Side-chain swaps in a minibinder against a Georgenia SRPBCC family protein

The target is an SRPBCC family protein from Georgenia: MRRALPVPAAAAFGLLTDLAGHHRWIPLTRTDAPPAPPRPGDLLTAVTAGVLPDRMVVTEVRAPAGDTAGVLRVRKEGPLLLGPVTIAVEPAGHDRCTVRWTEEVWLRGPLPRPLTRLLLAPTLEAMTAVALRWVARHLDERRAG

The starting minibinder: SPEDDEAYSRASSAVAELGKTNPSARRFLENTKDLAGSGDPDAKRPVIGLLITFLVVEAIKNN

Predicted complex (target, then binder):
Amino acid sequence: MRRALPVPAAAAFGLLTDLAGHHRWIPLTRTDAPPAPPRPGDLLTAVTAGVLPDRMVVTEVRAPAGDTAGVLRVRKEGPLLLGPVTIAVEPAGHDRCTVRWTEEVWLRGPLPRPLTRLLLAPTLEAMTAVALRWVARHLDERRAG
Amino acid sequence: SPEDDEAYSRASSAVAELGKTNPSARRFLENTKDLAGSGDPDAKRPVIGLLITFLVVEAIKNN
């Protein structure tokens, strides 16, 4: 999922990497995460719709600097979902950025990984699209008001 | 959209049927109704996807 945001890359990166606050942007999801800033090795858990647990570990954190993108990487470790997740925030001028939120995630179990990755992709794309739209709305409300 | 409304109806009905004998399915469906009824038109697609994912997971367990 890719979305332009009308804020500096550092501001978007700070908001998107505040993992304890991710429940504000991700539908039906409660999160238990350390306070910002995230550090490699940090553990977080999420539960979607009260019954779908999701464990993750932070594997990379790099703040944006100049024209260099900020990057947050986590790895899903089950019990249901496995695989890497990347949130990259690229500066697009002083007051703007582009967010790239990619999930290469599959379902743990007997089904082939490429098949379950294909089946999950539309759902994950829809969830990240809503998350980034809610972030953009939040940023617009702060400017309007 | 009518396509999203039909997909939601089919997926939610399938989970509701499973919920007759599966407490986790019943809980899951109840928790997704709040978002499906939130008034945000873009929220329905994630809910449809989550319902389908739950059905796939439960089908794997029952095979």
């Amino acid at each position: 999922m890719r979305r332009a945001l009308p804020v500096p890359a550092a501001a978007a990166f700070g908001l998107l990497t505040d993992l304890a606050g991710h429940h504000r942007w991700i539908p039906l999801t409660r999160t238990d995460a350390p306070p910002a800033p995230p550090r490699p090795g940090d553990l977080l858990t999420a539960v979607t719709a009260g019954v779908l647990p999701d464990r993750m570990v932070v594997t990379e954190v790099r703040a944006p600097a100049g024209d260099t993108a900020g990057v947050l990487r986590v790895r899903k470790e089950g019990p249901l979902l496995l695989g890497p997740v990347t949130i990259a925030v690229e500066p697009a001028g002083h007051d703007r950025c582009t967010v790239r939120w990619t999930e290469e995630v599959w379902l743990r179990g007997p089904l082939p990984r490429p098949l379950t990755r294909l089946l999950l992709a539309p759902t994950l794309e829809a969830m990240t699209a809503v998350a980034l739209r809610w972030v953009a709305r939040h940023l617009d409300e702060r400017r309007a008001g | 959209s009518p396509e999203d409304d039909e997909a939601y109806s089919r997926a939610s009905s399938a989970v509701a049927e499973l919920g007759k004998t599966n407490p986790s399915a019943r809980r899951f469906l109840e928790n997704t109704k709040d978002l499906a009824g939130s008034g945000d038109p873009d929220a329905k697609r994630p809910v449809i996807g989550l319902l389908i994912t739950f059905l796939v997971v439960e089908a794997i367990k029952n095979n």

All structures and outcomes here come from computation, and none was measured by experiment.

Variant 1. Compared with the starting design, the binder carrying R27I shows essentially no change in predicted affinity. Arg27, on binder helix 2, only grazes target Gly50 and Val51. Isoleucine packs against that valine, but the added nonpolar contact apparently counts for little, and the start remains the current lead.

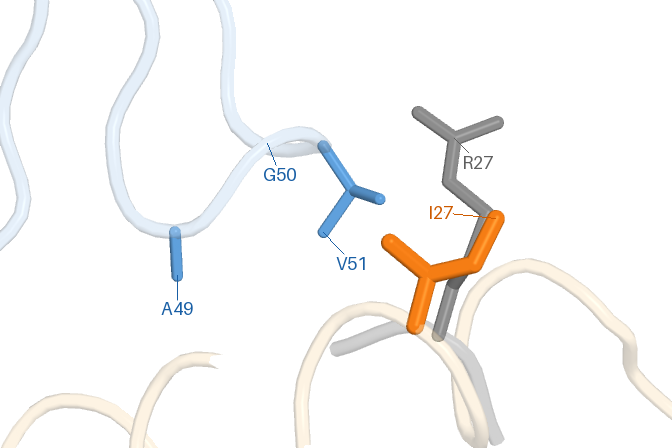
R27I beside target Ala49, Gly50 and Val51, with the old side chain gray, the new one orange and target residues blue. The close-ups each come from a single predicted structure, whose polar contacts are dashed; the text follows the consensus of the predictions, so the two can differ.

Variant 2. In the modelled complex, L50N+V57I binds more favorably than the current lead. On binder helix 3, Leu50 lies against target Thr48 and Met127, whereas Asn50 meets target Leu28. Ile57 keeps valine's contact with target Leu80 and adds Leu52 and Leu107, while binder Phe54 also picks up target Leu52. Fuller packing among these leucines may explain the gain, though neither swap is tested alone. Both carry forward.

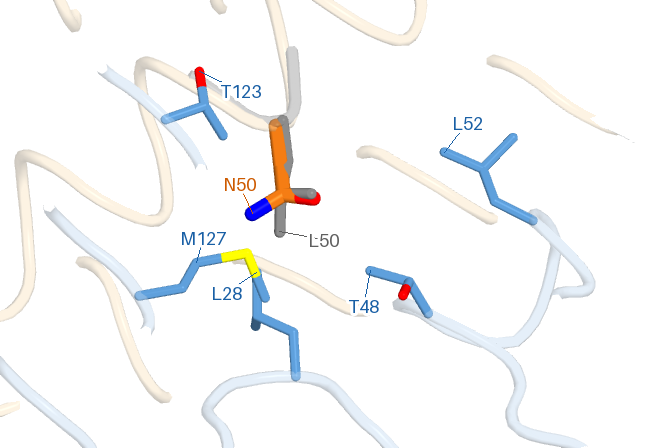
L50N with target Leu28, Thr48, Leu52, Thr123 and Met127.

Variant 3. The predicted outcome of V47Y is a large loss of binding. Val47, on binder helix 3, just brushes target Leu28, and with tyrosine there the binder has no reliable placement. I suspect there is too little room for a ring, and valine stays.

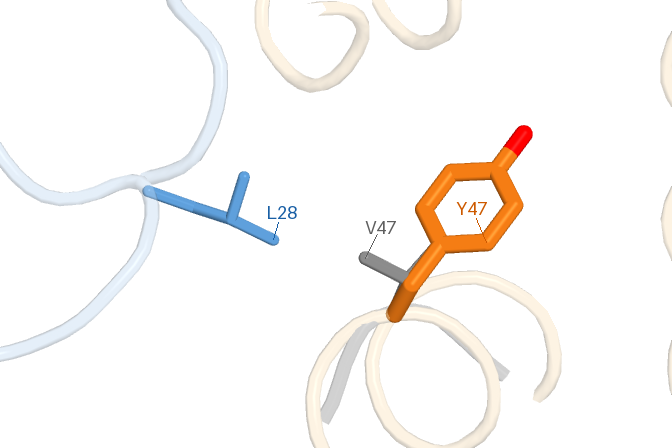
V47Y laid onto the earlier design's pose, near target Leu28.

Variant 4. Against the current lead, the binder carrying N50I+T53M shows a steep drop in predicted affinity. Before the swaps, Asn50 rests on target Leu28, and its helix 3 neighbor Thr53 lightly touches target Leu120 and Thr123. Both replacements are more hydrophobic, yet no convincing complex emerges, so I cannot divide the blame. Neither is kept.

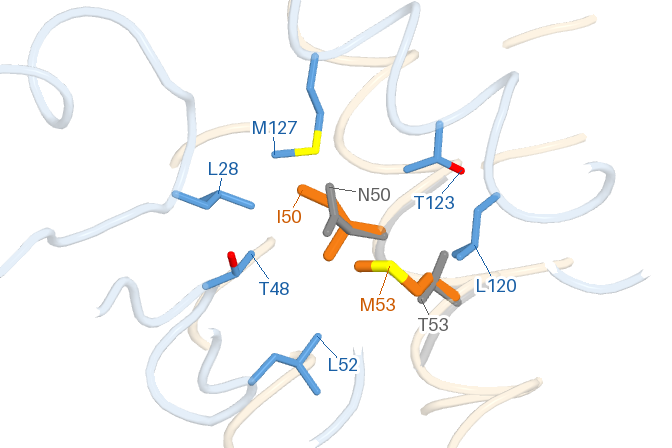
N50I+T53M among target Leu28, Thr48, Leu52, Leu120, Thr123 and Met127.

Variant 5. Modelled with the target, N63Q binds far less favorably than the current lead. Asn63, the binder's last residue, sits in a loop with no steady target contact, yet lengthening it by a methylene leaves the docking uncertain. The contacts do not explain this result. Asparagine stays.

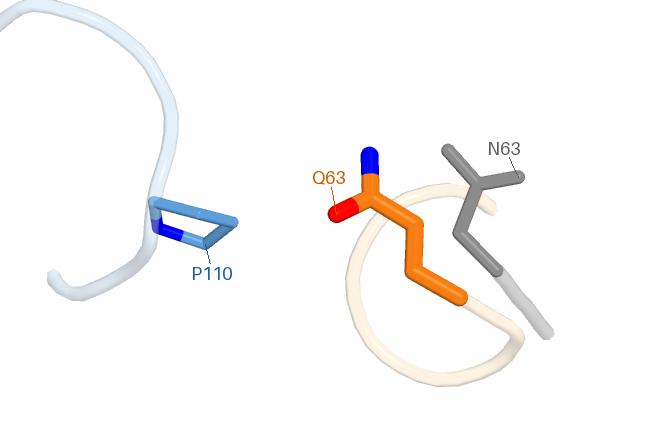
N63Q with target Pro110.

Variant 6. The computed outcome of T32L+N50L is a large loss of binding. Binder Thr32 and Asn50 approach target Leu28 from helices 2 and 3, and with both changed to leucine the binder cannot be placed with confidence. Crowding around that shared partner is one possibility. The pair is dropped.

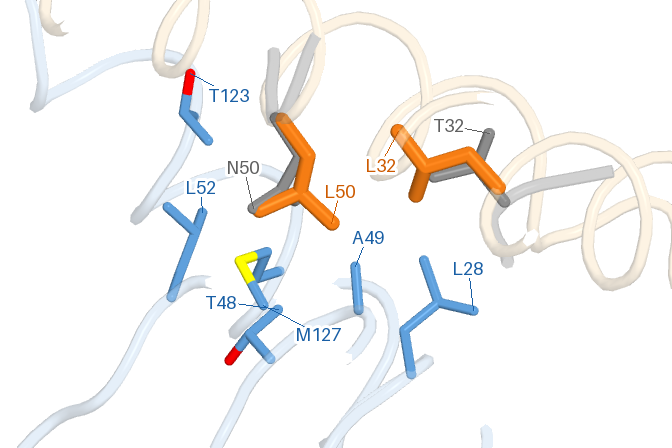
T32L+N50L with target Leu28, Thr48, Ala49, Leu52, Thr123 and Met127.

Variant 7. Relative to the current lead, the binder carrying N50L+I60F shows a loss of predicted affinity. Leu50 leaves target Leu28 for Thr48 and Met127. Further along binder helix 3, Ile60 covers target Pro110 and Leu111, but phenylalanine holds only the latter. Binder Phe54 and Ile57 also lose target Leu52. Thinner hydrophobic packing is a plausible cause, whichever swap produces it, and neither is retained.

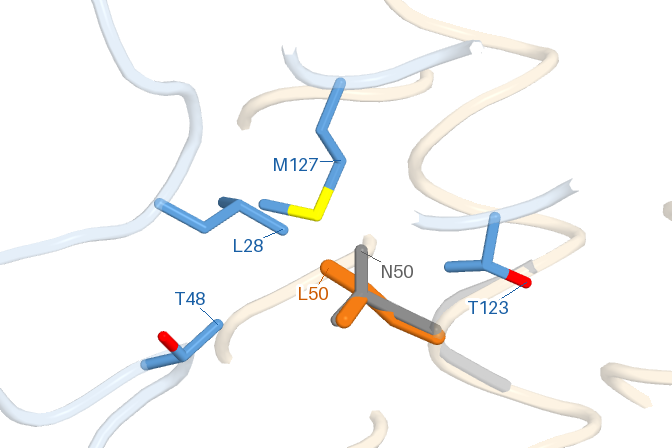
N50L with target Leu28, Thr48, Thr123 and Met127.

Variant 8. In the calculations, F28D+N50H binds much less favorably than the current lead. Phe28, on binder helix 2, lies across target Ala49, Val51 and Leu52, while binder Asn50 meets target Leu28. The variant yields no trustworthy arrangement. A carboxylate against that nonpolar patch should be costly, although the histidine may contribute too. Both are set aside.

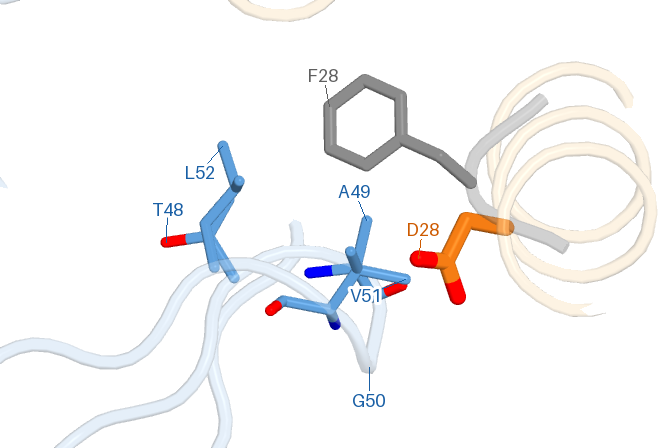
F28D laid onto the earlier design's pose, beside target Thr48 through Leu52.

Variant 9. The expected outcome of V47I+I57V is a severe loss of binding. The pair adds a methyl group where binder Val47 skims target Leu28 and removes one where binder Ile57 sits among target Leu52, Leu80 and Leu107. The resulting model is too uncertain to show which matters, and the current lead stands.

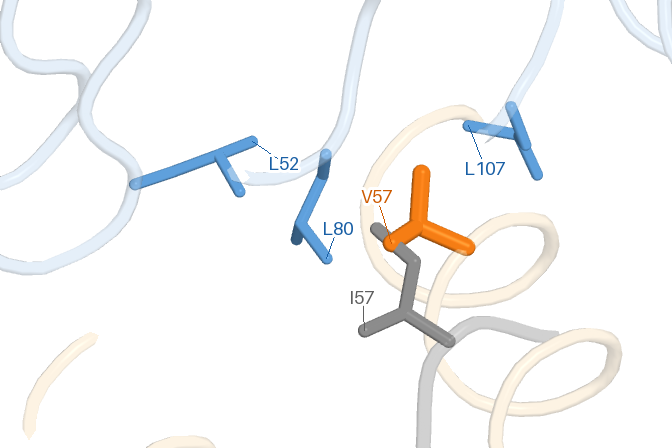
I57V with target Leu52, Leu80 and Leu107.

Variant 10. Compared with the current lead, the binder carrying F28Y shows a large loss of predicted affinity. Only a hydroxyl is added to the ring that covers target Ala49, Val51 and Leu52, yet the complex is no longer well defined. That surface may tolerate neither the extra length nor the polarity. The swap is discarded.

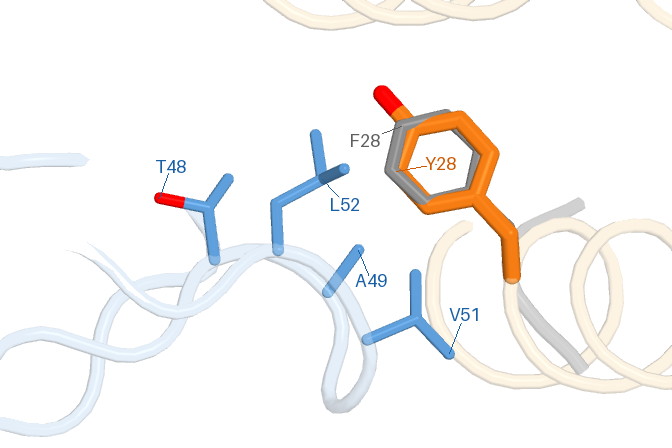
F28Y with target Thr48, Ala49, Val51 and Leu52.

Variant 11. In the model, N31W binds far less favorably than the current lead. Asn31, on binder helix 2, packs against target Ala49 and hydrogen-bonds to its backbone. Tryptophan gives no dependable pose, probably because a bulky indole cannot reproduce that close polar fit. Asparagine is retained.

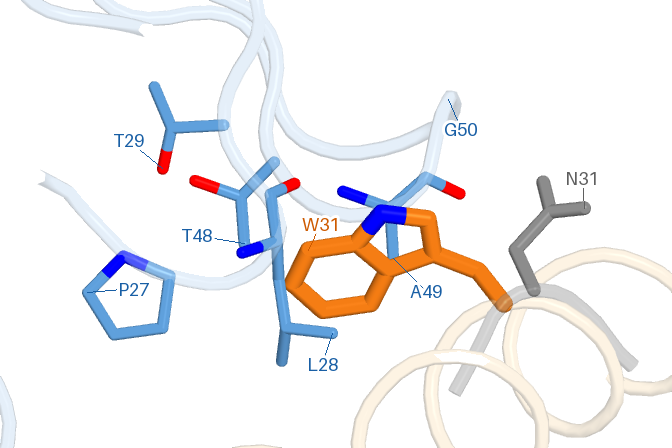
N31W laid onto the earlier design's pose, near target Pro27 through Thr29 and Thr48 through Gly50.

Variant 12. The predicted outcome of I60L is a large loss of binding. Binder Ile60 leans on the target loop at Pro110 and Leu111, and leucine leaves the binder's position unresolved. Since the two are isomers, I infer that shape matters here beyond hydrophobicity. Isoleucine stays.

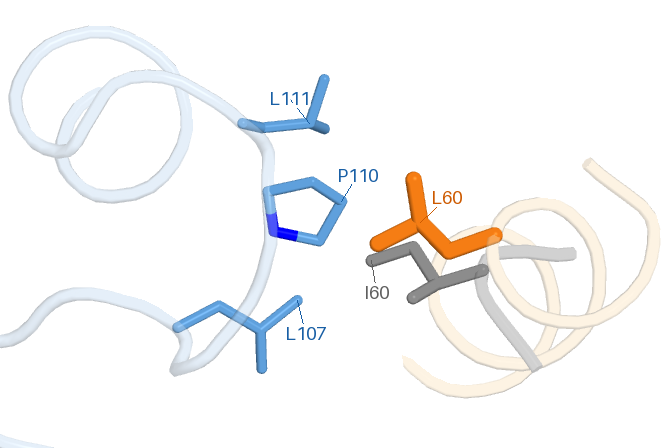
I60L with target Leu107, Pro110 and Leu111.

Variant 13. Next to the current lead, the binder carrying D42N+F54Y shows a sharp fall in computed affinity. On binder helix 3, Asp42 forms a salt bridge with target Arg133, and Phe54 contacts target Leu52. Removing the charge or bringing a hydroxyl toward the leucine could each hurt, and there is no credible complex to distinguish them. Neither goes forward.

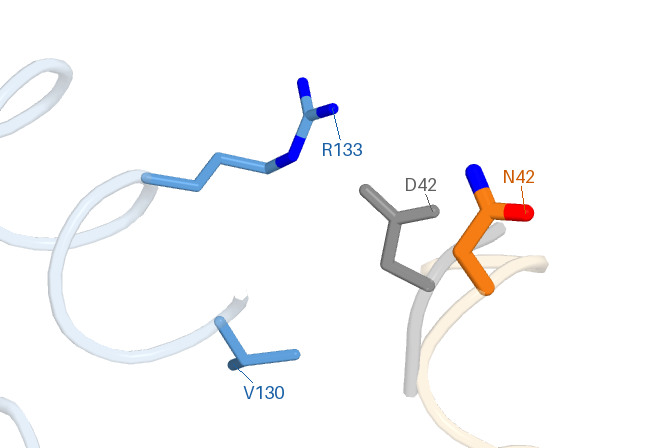
D42N laid onto the earlier design's pose, near target Val130 and Arg133.

Variant 14. In the modelled complex, V56M binds about as favorably as the current lead. Val56, on binder helix 3, scarcely reaches target Leu107, while methionine packs against it and extends to target Leu119 and Leu120. The cost of ordering a flexible side chain may cancel the added burial. Valine remains.

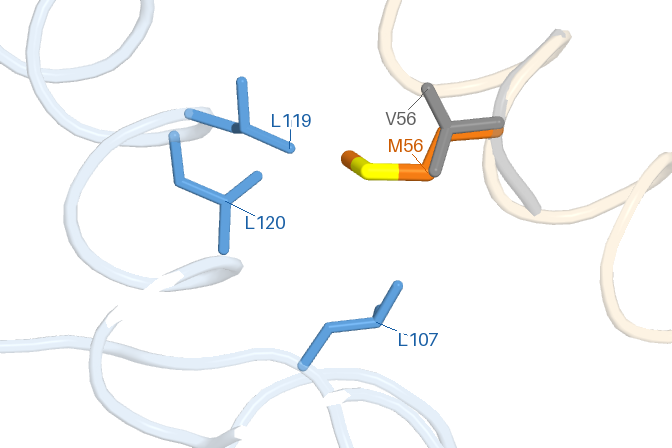
V56M with target Leu107, Leu119 and Leu120.

Variant 15. The computed outcome of T32E+T53S is a heavy loss of binding. Glutamate puts a charge where binder Thr32 meets target Leu28, and serine removes a methyl where binder Thr53 grazes target Leu120 and Thr123. The charge looks the harsher change, but with paired swaps and no reliable structure that is conjecture. Both threonines stay.

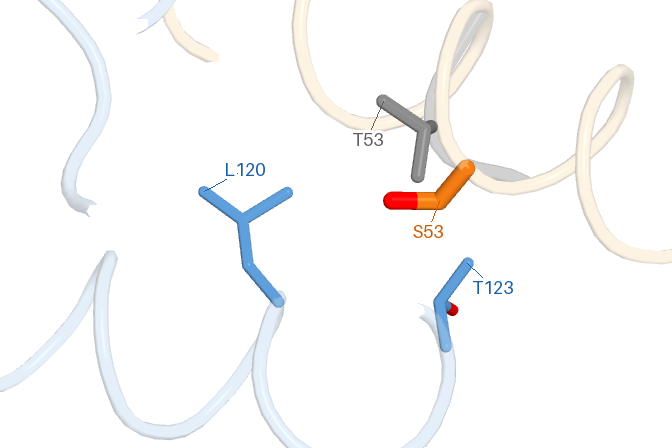
T53S with target Leu120 and Thr123.

Variant 16. Against the current lead, the binder carrying V47I alone shows a large loss of predicted affinity. Valine's contact with target Leu28 is marginal, yet isoleucine, like tyrosine, leaves the docking in doubt. This suggests a tight size limit, perhaps within the binder's own fold. The swap could account for variant 9 by itself, and it is dropped.

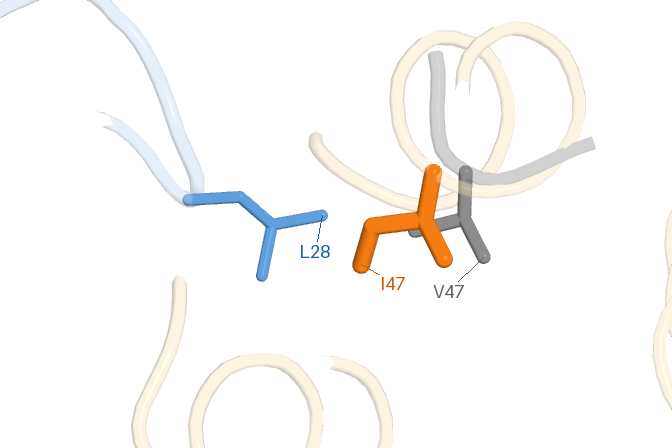
V47I beside target Leu28.

Variant 17. Modelled with the target, F28L binds more favorably than the current lead. The leucine keeps target Val51 but gives up Ala49 and Leu52. Around it, binder Ser24 gains target Val51, binder Asn50 moves from target Leu28 to Leu52, and binder Asp40 recovers the salt bridge to target Arg133 seen in the start. Binder Arg27 and Phe54 lose target Val51 and Leu52, respectively. A smaller side chain that is still nonpolar may let the helices seat better. This becomes the current lead.

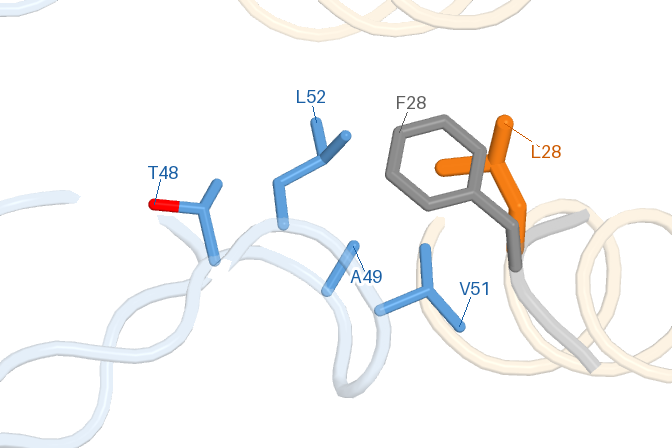
F28L with target Thr48, Ala49, Val51 and Leu52.

Variant 18. The predicted outcome of P46F is a large gain in binding. Pro46, on binder helix 3, touches target Pro27, Ala126, Met127 and Val130. Phenylalanine keeps Pro27 and Met127 and trades the others for target Leu28, Thr48 and Thr123. Binder Arg27 regains target Val51 as binder Phe54 loses it, and binder Asp42 adds target Ala129. The ring seems to fill a largely nonpolar hollow where a loop, a strand and a helix of the target meet. The swap is kept.

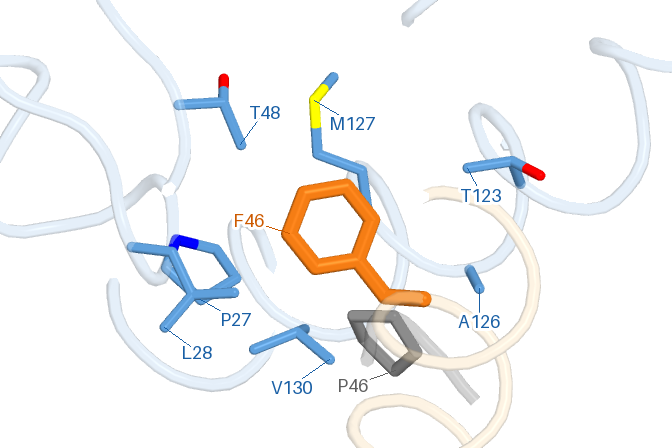
P46F among target Pro27, Leu28, Thr48, Thr123, Ala126, Met127 and Val130.

The best design overall is variant 18, which carries F28L+P46F+L50N+V57I, has a confidently modelled interface and is predicted to bind far better than the start: SPEDDEAYSRASSAVAELGKTNPSARRLLENTKDLAGSGDPDAKRFVIGNLITFLVIEAIKNN

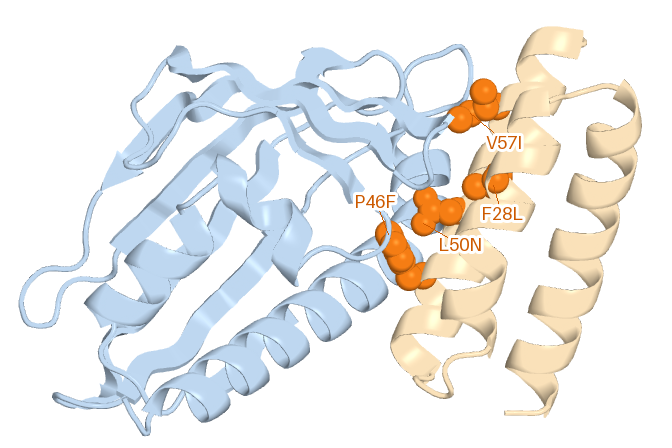
The whole final complex, with the target pale blue, the binder pale orange and side chains that differ from the start as orange spheres.

The predictions favor a closely fitted hydrophobic face with a few polar anchors. On the binder, that means phenylalanine at 46 between target Pro27, Leu28, Thr48, Thr123 and Met127, with binder Leu35 also covering that proline and leucine. Binder position 28 does best with a moderately sized nonpolar residue, leucine, against target Val51, alongside binder Ser24 and Arg27. Isoleucine suits binder position 57 against target Leu80 and Leu107, and position 60 against target Pro110 and Leu111. Binder Asn50 rests on target Leu52, though its benefit is never separated from that of Ile57. The polar anchors are binder Asn31, bonded to the backbone of target Ala49, and binder Asp40 and Asp42, paired with target Arg133.

The predictions disfavor enlarging binder Val47, and placing tyrosine at 28, tryptophan at 31, leucine at 60 or, for unclear reasons, glutamine at 63. New charges facing nonpolar patches and neutralizing binder Asp42 also look risky, though the evidence comes only from paired swaps. Extra hydrophobic contact from binder positions 27 and 56 brings no clear predicted benefit, so where a side chain fits appears to matter more than how much surface it touches.